Mutations in a minibinder against RsfS

The starting design was a 64-residue minibinder that set two strands, a helix and the adjoining loops against bacterial ribosomal silencing factor RsfS.

Target sequence: MDIRTKQRAVVEALEDVKGRDIVVFNVAAQTAYFERVVIASGDSNRQVNALATHVHQKLKAMGANVVGIEGRRNGEWVLVDLGDIVVHVMHPAVRSHYNLEELWGGKEVKLKKETKARPAAKARRAAPKKKPARGKTVRSRSRK

Starting binder: QRIVSIREETDPRTGEPELVITTSGGEELRAPAGFDPQMLARIFPQFPKEEFRAAYDEYLRERQ

Folding the sequences together gives this model.
Amino acid sequence: MDIRTKQRAVVEALEDVKGRDIVVFNVAAQTAYFERVVIASGDSNRQVNALATHVHQKLKAMGANVVGIEGRRNGEWVLVDLGDIVVHVMHPAVRSHYNLEELWGGKEVKLKKETKARPAAKARRAAPKKKPARGKTVRSRSRK
Amino acid sequence: QRIVSIREETDPRTGEPELVITTSGGEELRAPAGFDPQMLARIFPQFPKEEFRAAYDEYLRERQ
Repeated sequence: MDIRTKQRAVVEALEDVKGRDIVVFNVAAQTAYFERVVIASGDSNRQVNALATHVHQKLKAMGANVVGIEGRRNGEWVLVDLGDIVVHVMHPAVRSHYNLEELWGGKEVKLKKETKARPAAKARRAAPKKKPARGKTVRSRSRK
Repeated sequence: QRIVSIREETDPRTGEPELVITTSGGEELRAPAGFDPQMLARIFPQFPKEEFRAAYDEYLRERQ
């Protein structure tokens, strides 16, 4: 599986579980051990673990080699090692504090999607919702 | 570059313990307390796991 296909699958897996602030860095000039670092946030320990598990299962189901998963015990920072891609899923406070982007951020890979490639996904959160107090209903996100 | 030492500091913002890892180049790397050498090596792959393990074992001896 070529690295661009693998990278796309990782990003899609993170989006499937509503991962936030997904960034990809090309780190091939900085280390010989892997080519991409992907960093994403989950808003709870449970979501961080779910994001990492979904990446693992999706890539494994596609036949990618999964070297390992570390850090699941706390759920604040979980790492999925795909060999040539390393995925970090982090709670936002942990991500901001440790600032791995400074370590690896020399070459961000732009994630461009000119089309809405998910016709049914326009409701990533607009899916079923309880109708509790309306004030906490999603506000329009910054679009783009 | 090599790992010179690992020590624990308390993050003054959160009160949580964290590891401070000093490299031979004079940089400090940080990770949450409780990360073991295998995890550290995957976060910072410029260094082999064995170097983290040696520094981590010394850190554990000092903590008592």

Binder P32, F35 and I43 gathered around target W77, while binder R30 and P32 lay against target Y98. Binder M39 touched target E70, G71 and L79, and the binder's F44 and P45 covered target L103, F34 and W104. Hydrogen bonds joined binder E18 to target H97 and Y98, and binder Q38 to target E70. Binder R42 formed a salt bridge with target D81.

All structures, and every gain, loss or tie in binding, were computed rather than measured. Each design was made from the best one so far, called the reference, and compared with it.

1. With D11Y and Q38H, predicted binding came out about equal to the start. Y11 rested on target H97, which the aspartate had only grazed, and H38 hydrogen-bonded to target D81 in place of E70. The binder shifted, and its M39 and R42 lost some packing, so gains and losses may have cancelled. Neither mutation was kept.

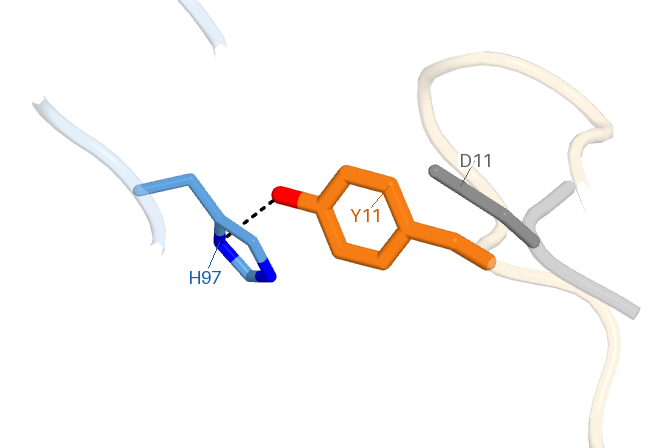
D11Y beside target H97, with the old binder laid onto the new pose; the old side chain is gray, the new one orange and the target's residues blue. In every panel, a dashed line is a polar contact in that particular model; the text follows the consensus of the predictions, so the two can differ.

2. The complex bearing F35L and R42A was likely looser than with the reference. No reliable pose emerged. Alanine could not keep the salt bridge to target D81 or reach as far toward L79, and leucine replaced a ring that had lain on target W77. Either change could have been responsible.

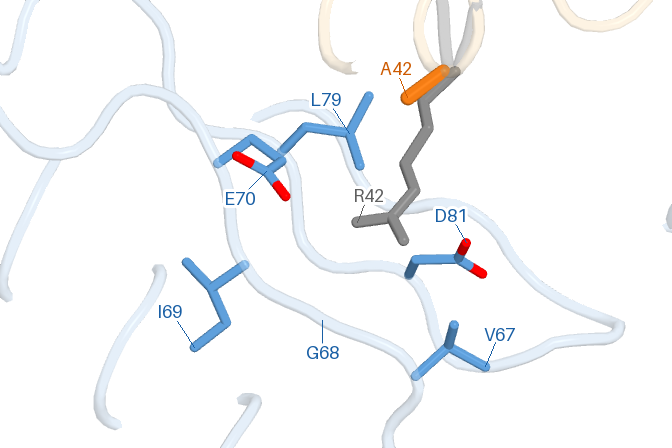
R42A near target E70, L79 and D81, with the variant laid onto the earlier design's pose.

3. R13E, A31M and D36T boosted predicted binding. Where A31 had brushed target Y98, the longer methionine reached the indole of target W77. T36 gained a hydrogen bond to target E70, which the like-charged aspartate may have repelled. E13 made no lasting contact. The added packing and hydrogen bond plausibly helped, though no mutation was tested alone. This design became the reference.

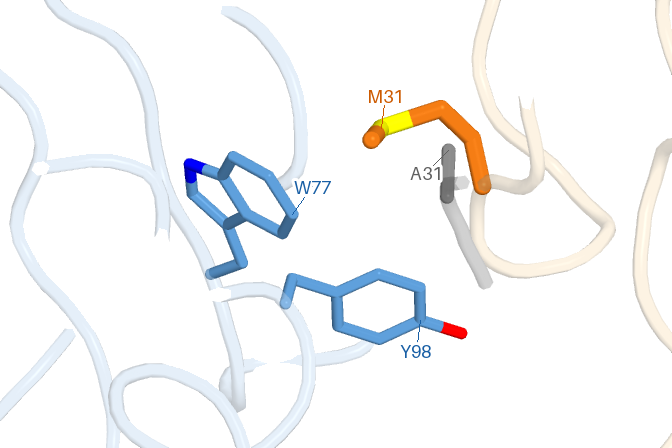
A31M beside target W77 and Y98.

4. F35W with R42Q was predicted to hinder binding severely, and the binder could not be placed with confidence. R42 had paired with target D81, touched F34 and hydrogen-bonded to the G83 backbone. Glutamine, shorter and neutral, could not form that ion pair, while tryptophan may have been too bulky beside target W77.

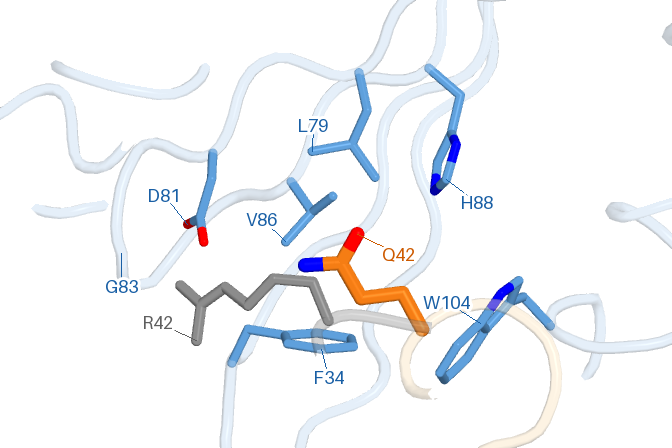
R42Q among target F34, D81 and G83.

5. With E16W and E18V, the computed affinity fell. W16 found target N74 from a previously idle position, but V18 gave up the hydrogen bond to target Y98. The binder also moved, lifting its F44 off target L103. New contacts with target E70 and G68 apparently did not compensate.

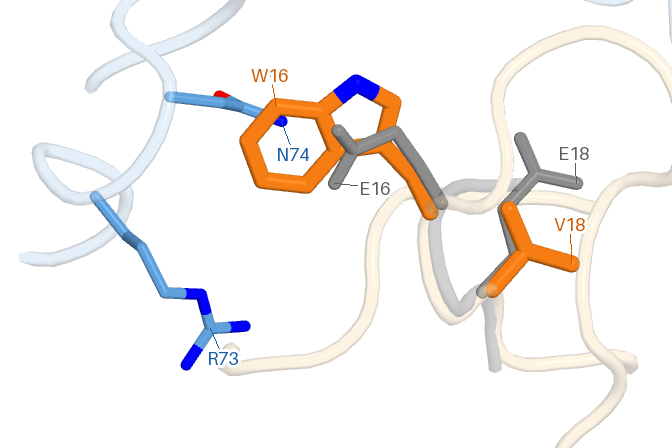
E16W and E18V with target R73 and N74, the old binder laid onto the new pose.

6. For E18D and T36Y, binding was expected to fall. Both original residues had made hydrogen bonds, E18 to target Y98 and T36 to target E70. Aspartate kept the charge with less reach, and tyrosine carried its hydroxyl much farther out. Both bonds may have suffered, but there was no dependable pose to check.

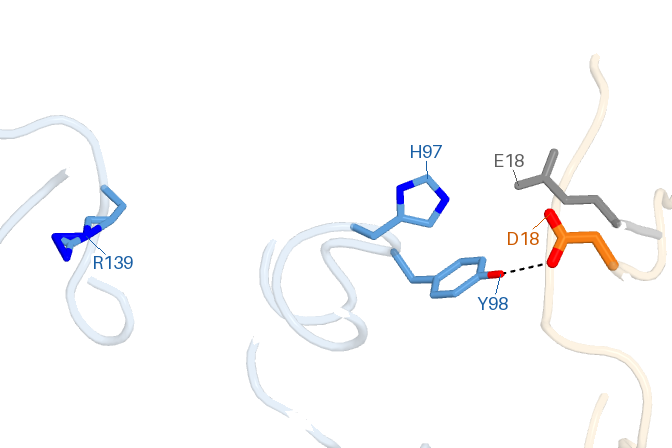
E18D near target H97 and Y98.

7. With F35M and Q38T, predicted binding came out far stronger than for the reference. Both positions kept their target partners, W77 and E70 respectively, but the binder resettled, bringing its M39 onto target W77 and its R42 onto target L79. A flexible methionine and a compact threonine may together have allowed a closer fit over this hydrophobic patch. Both were carried forward in the new reference.

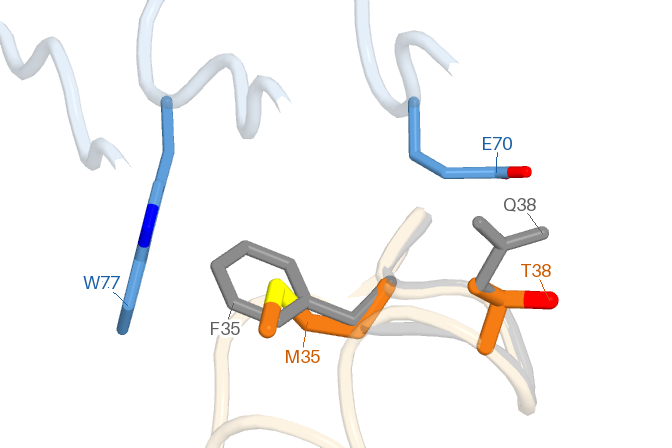
F35M and Q38T with target W77 and E70, the old binder laid onto the new pose.

8. The complex bearing E28Q and P32A was likely looser than with design 7. Q28 only skimmed target T137. Proline had touched both W77 and Y98 of the target; in the shifted pose, alanine kept Y98 and added a backbone hydrogen bond to it, but lost W77. The proline ring's packing and rigidity may have been worth more than that bond.

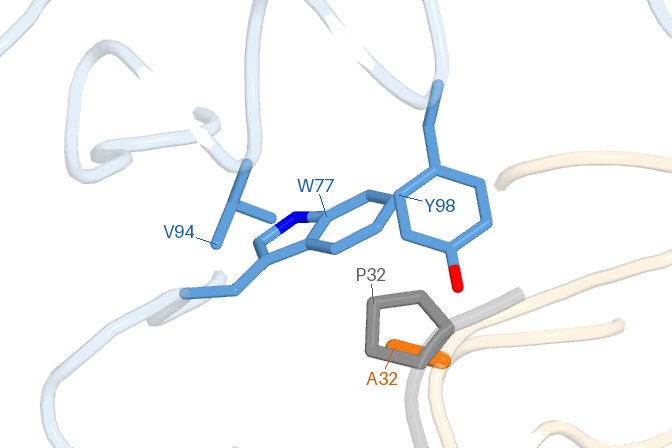
P32A beside target W77, V94 and Y98.

9. P32S and F44L sharply reduced predicted binding, leaving the binder's placement uncertain. Serine put a small polar group where proline had met target W77 and Y98, and leucine replaced the aromatic ring on target L103. Two hydrophobic contacts were probably weakened at once.

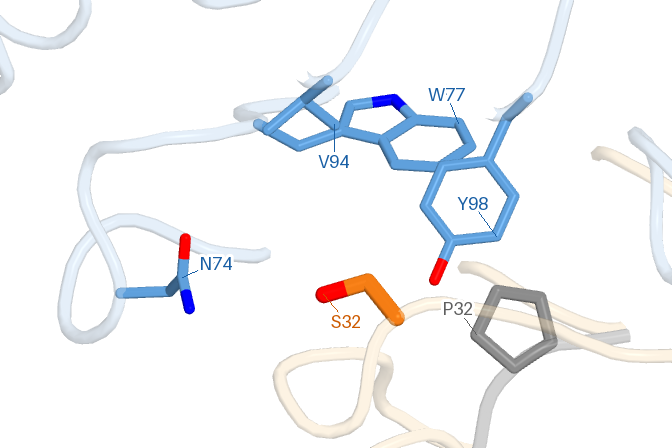
P32S near target N74, W77 and Y98.

10. E9P, D11N and R30L greatly hindered modelled binding. N11 lost the hydrogen bond to target H97, and L30 exchanged a glancing contact with target Y98 for packing on V138. As the pose moved, binder M39 left target L79, although hydrogen bonds formed elsewhere. Position 9 stayed off the target, but proline, lacking a backbone NH, may have disturbed the binder's first strand.

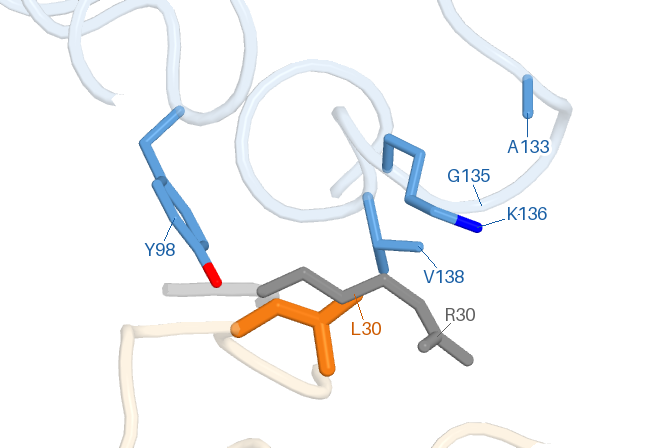
R30L with target Y98 and V138.

11. With R7Y, M39W and I43D, the predicted affinity fell steeply, and no trustworthy pose was found. M39 had fitted against target E70, W77 and L79, and I43 against target W77 and H88. Extra bulk and a buried charge both seemed ill suited to this largely nonpolar site. Binder R7 had made no stable contact.

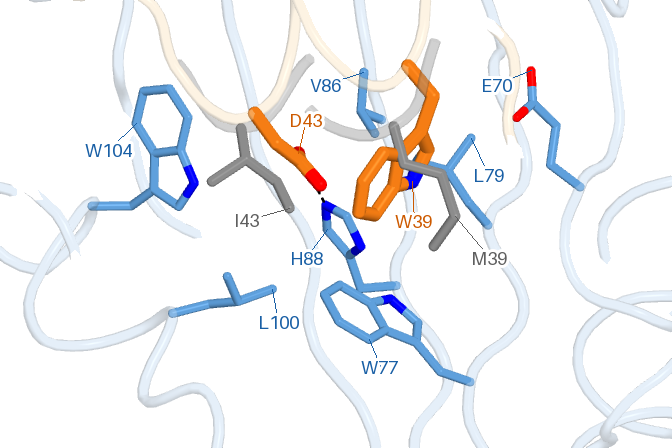
M39W and I43D among target E70, W77, L79 and H88.

12. For L29A and T36H, binding was expected to fall a long way. The pose shifted, and histidine scarcely met target E70, to which threonine had hydrogen-bonded. A new bond from binder E18 to target H97 did not appear to offset this. Position 29 had no regular target partner, so any cost of alanine may have arisen within the binder's fold.

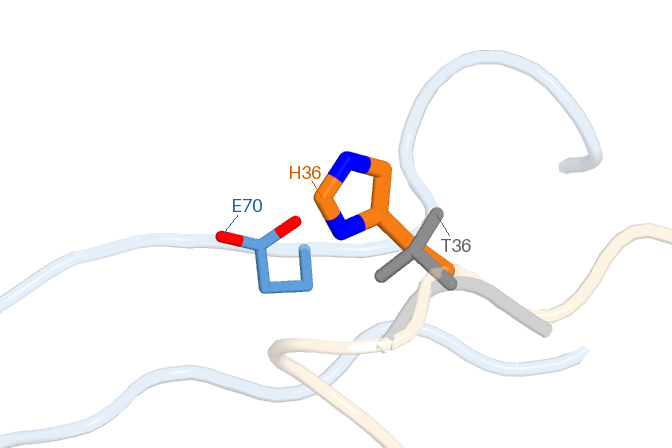
T36H beside target E70, the old binder laid onto the new pose.

13. With D11S and G34S, predicted binding came out stronger than for the reference. S34 rested against target N74, where glycine had offered no side chain. S11 gave up the aspartate's hydrogen bond to target H97, but binder T14 now packed against that histidine and binder E18 bonded to it. Either site could have supplied the gain. This design replaced design 7 as the reference.

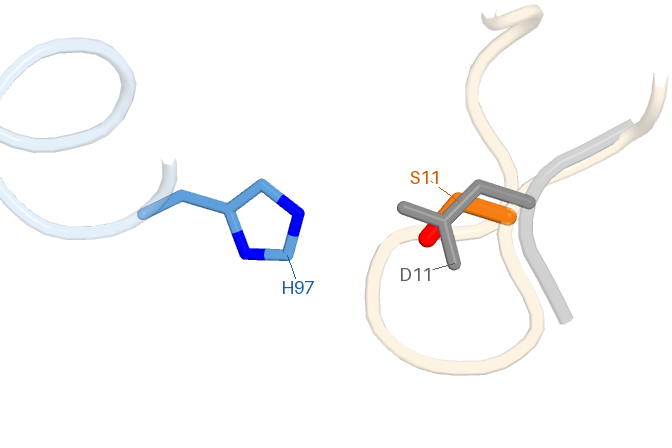
D11S beside target H97.

14. The complex bearing E18K and I43K was likely far looser than with the reference, and its geometry was unresolved. K18 reversed the charge of a group that had accepted hydrogen bonds from target H97 and Y98. K43 put a charge where isoleucine had lain on target W77. Alongside design 11, this suggested that neither charge suited position 43.

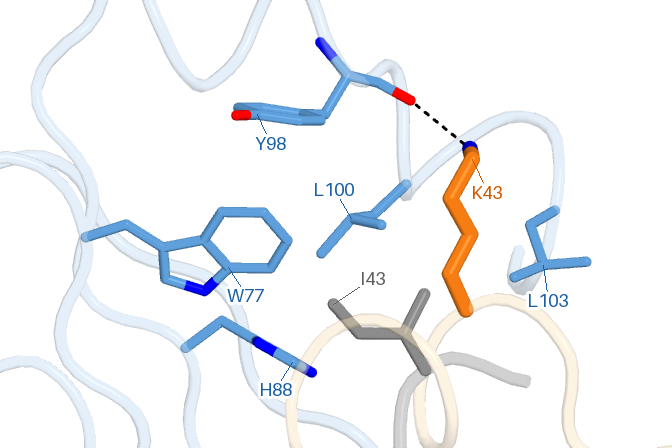
I43K among target W77, H88 and L100.

15. T14I and F44Y did not appreciably alter predicted binding. I14 stayed on target H97 and Y44 on target L103, while binder R42 traded target L79 for V86. Isoleucine retained threonine's branched shape and tyrosine retained the aromatic ring, which probably explained the tolerance. The reference was unchanged.

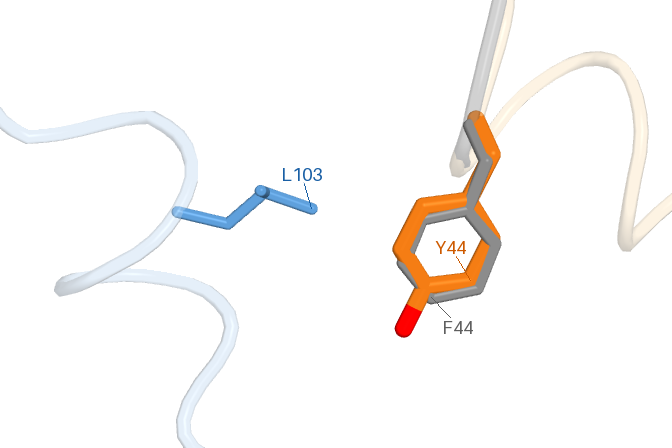
F44Y beside target L103.

16. T36K with F44V strongly hindered computed binding. Despite its opposite charge, lysine hardly reached target E70, and the threonine's hydrogen bond disappeared. Valine lost target L103, presumably because it was too short. Binder T14, S34 and T38 also lost their packing, so the disruption extended beyond the mutated sites.

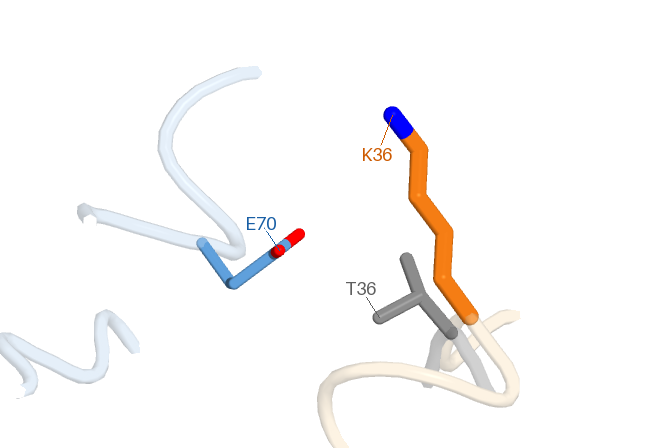
T36K beside target E70.

17. With M39E and R42A, the expected affinity dropped sharply, and no convincing pose remained. Glutamate replaced a nonpolar contact on target W77 and L79 with a negative charge close to target E70. Alanine removed the salt bridge to target D81, perhaps leaving acidic groups facing each other without a countercharge.

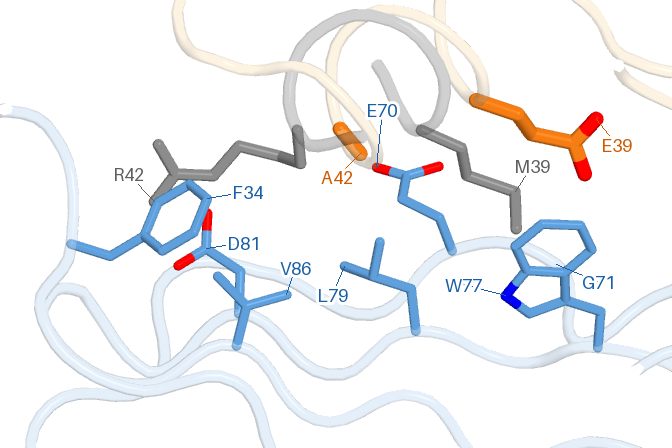
M39E and R42A among target E70, W77, L79 and D81.

18. For T38Y and M39H, binding was predicted to fall markedly. The contacts did not explain this: H39 kept the methionine's target partners, E70, W77 and L79, and Y38 kept target E70 while adding a hydrogen bond to D81. Burying the more polar histidine was one possible cost.

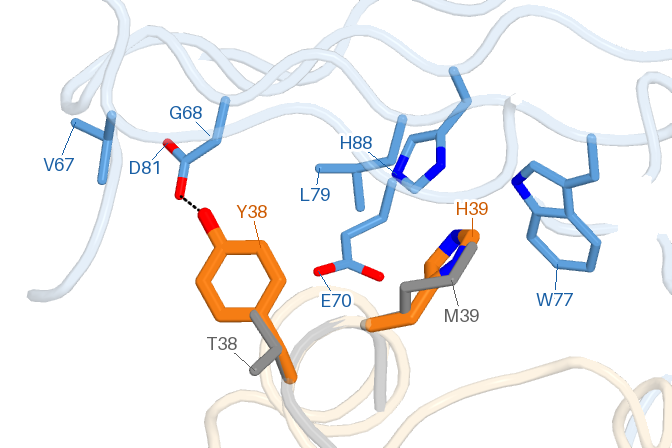
T38Y and M39H with target E70, W77, L79 and D81, the old binder laid onto the new pose.

19. With I43N and F44M, predicted binding came out far weaker than for the reference. N43 still touched target W77, but offered a polar amide in place of a hydrocarbon surface. M44 failed to hold target L103 as phenylalanine had. Poorer hydrophobic packing was the likely cause.

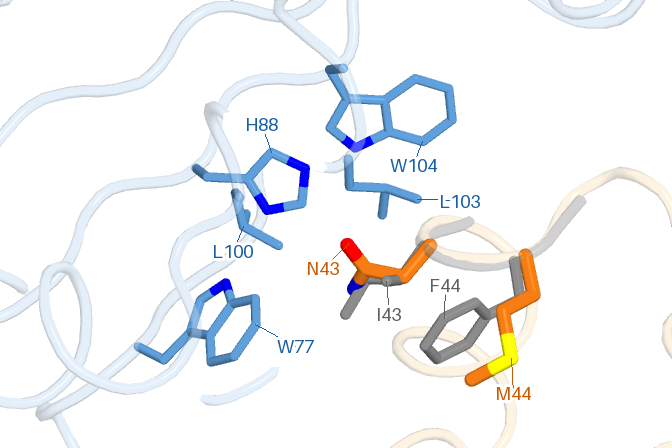
I43N and F44M near target W77, H88 and L103.

Design 13 was the best overall, with a confidently modelled interface and far better predicted binding than the start. It carried D11S, R13E, A31M, G34S, F35M, D36T and Q38T.

Final binder: QRIVSIREETSPETGEPELVITTSGGEELRMPASMTPTMLARIFPQFPKEEFRAAYDEYLRERQ

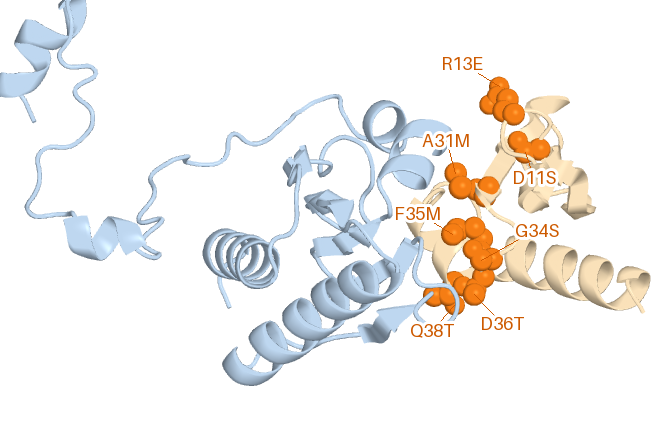
The final complex, with the target pale blue, the binder pale orange and the side chains that differ from the start as orange spheres.

Because mutations always came in groups, the preferences at single positions remained inferences. The predictions favored a nonpolar cluster around target W77, made of binder M31, P32, M35, M39 and I43. Beside it, they favored an aromatic ring, phenylalanine or tyrosine, at binder position 44 against target L103, with the unchanged binder P45 on target F34 and W104. Polar contacts framed this core: binder E18 with target H97 and Y98, binder R42 with target D81, and small, neutral threonines at binder positions 36 and 38 beside target E70. At the rim, binder S34 met target N74, and binder E13 and T14 met target H97.

The predictions disfavored designs with charged or polar residues at binder positions 39 and 43, a nonaromatic residue at 44, a large side chain at 36, or any tested replacement of E18, P32 or R42. They favored keeping the core and its polar anchors intact over trading them for new contacts at the edge.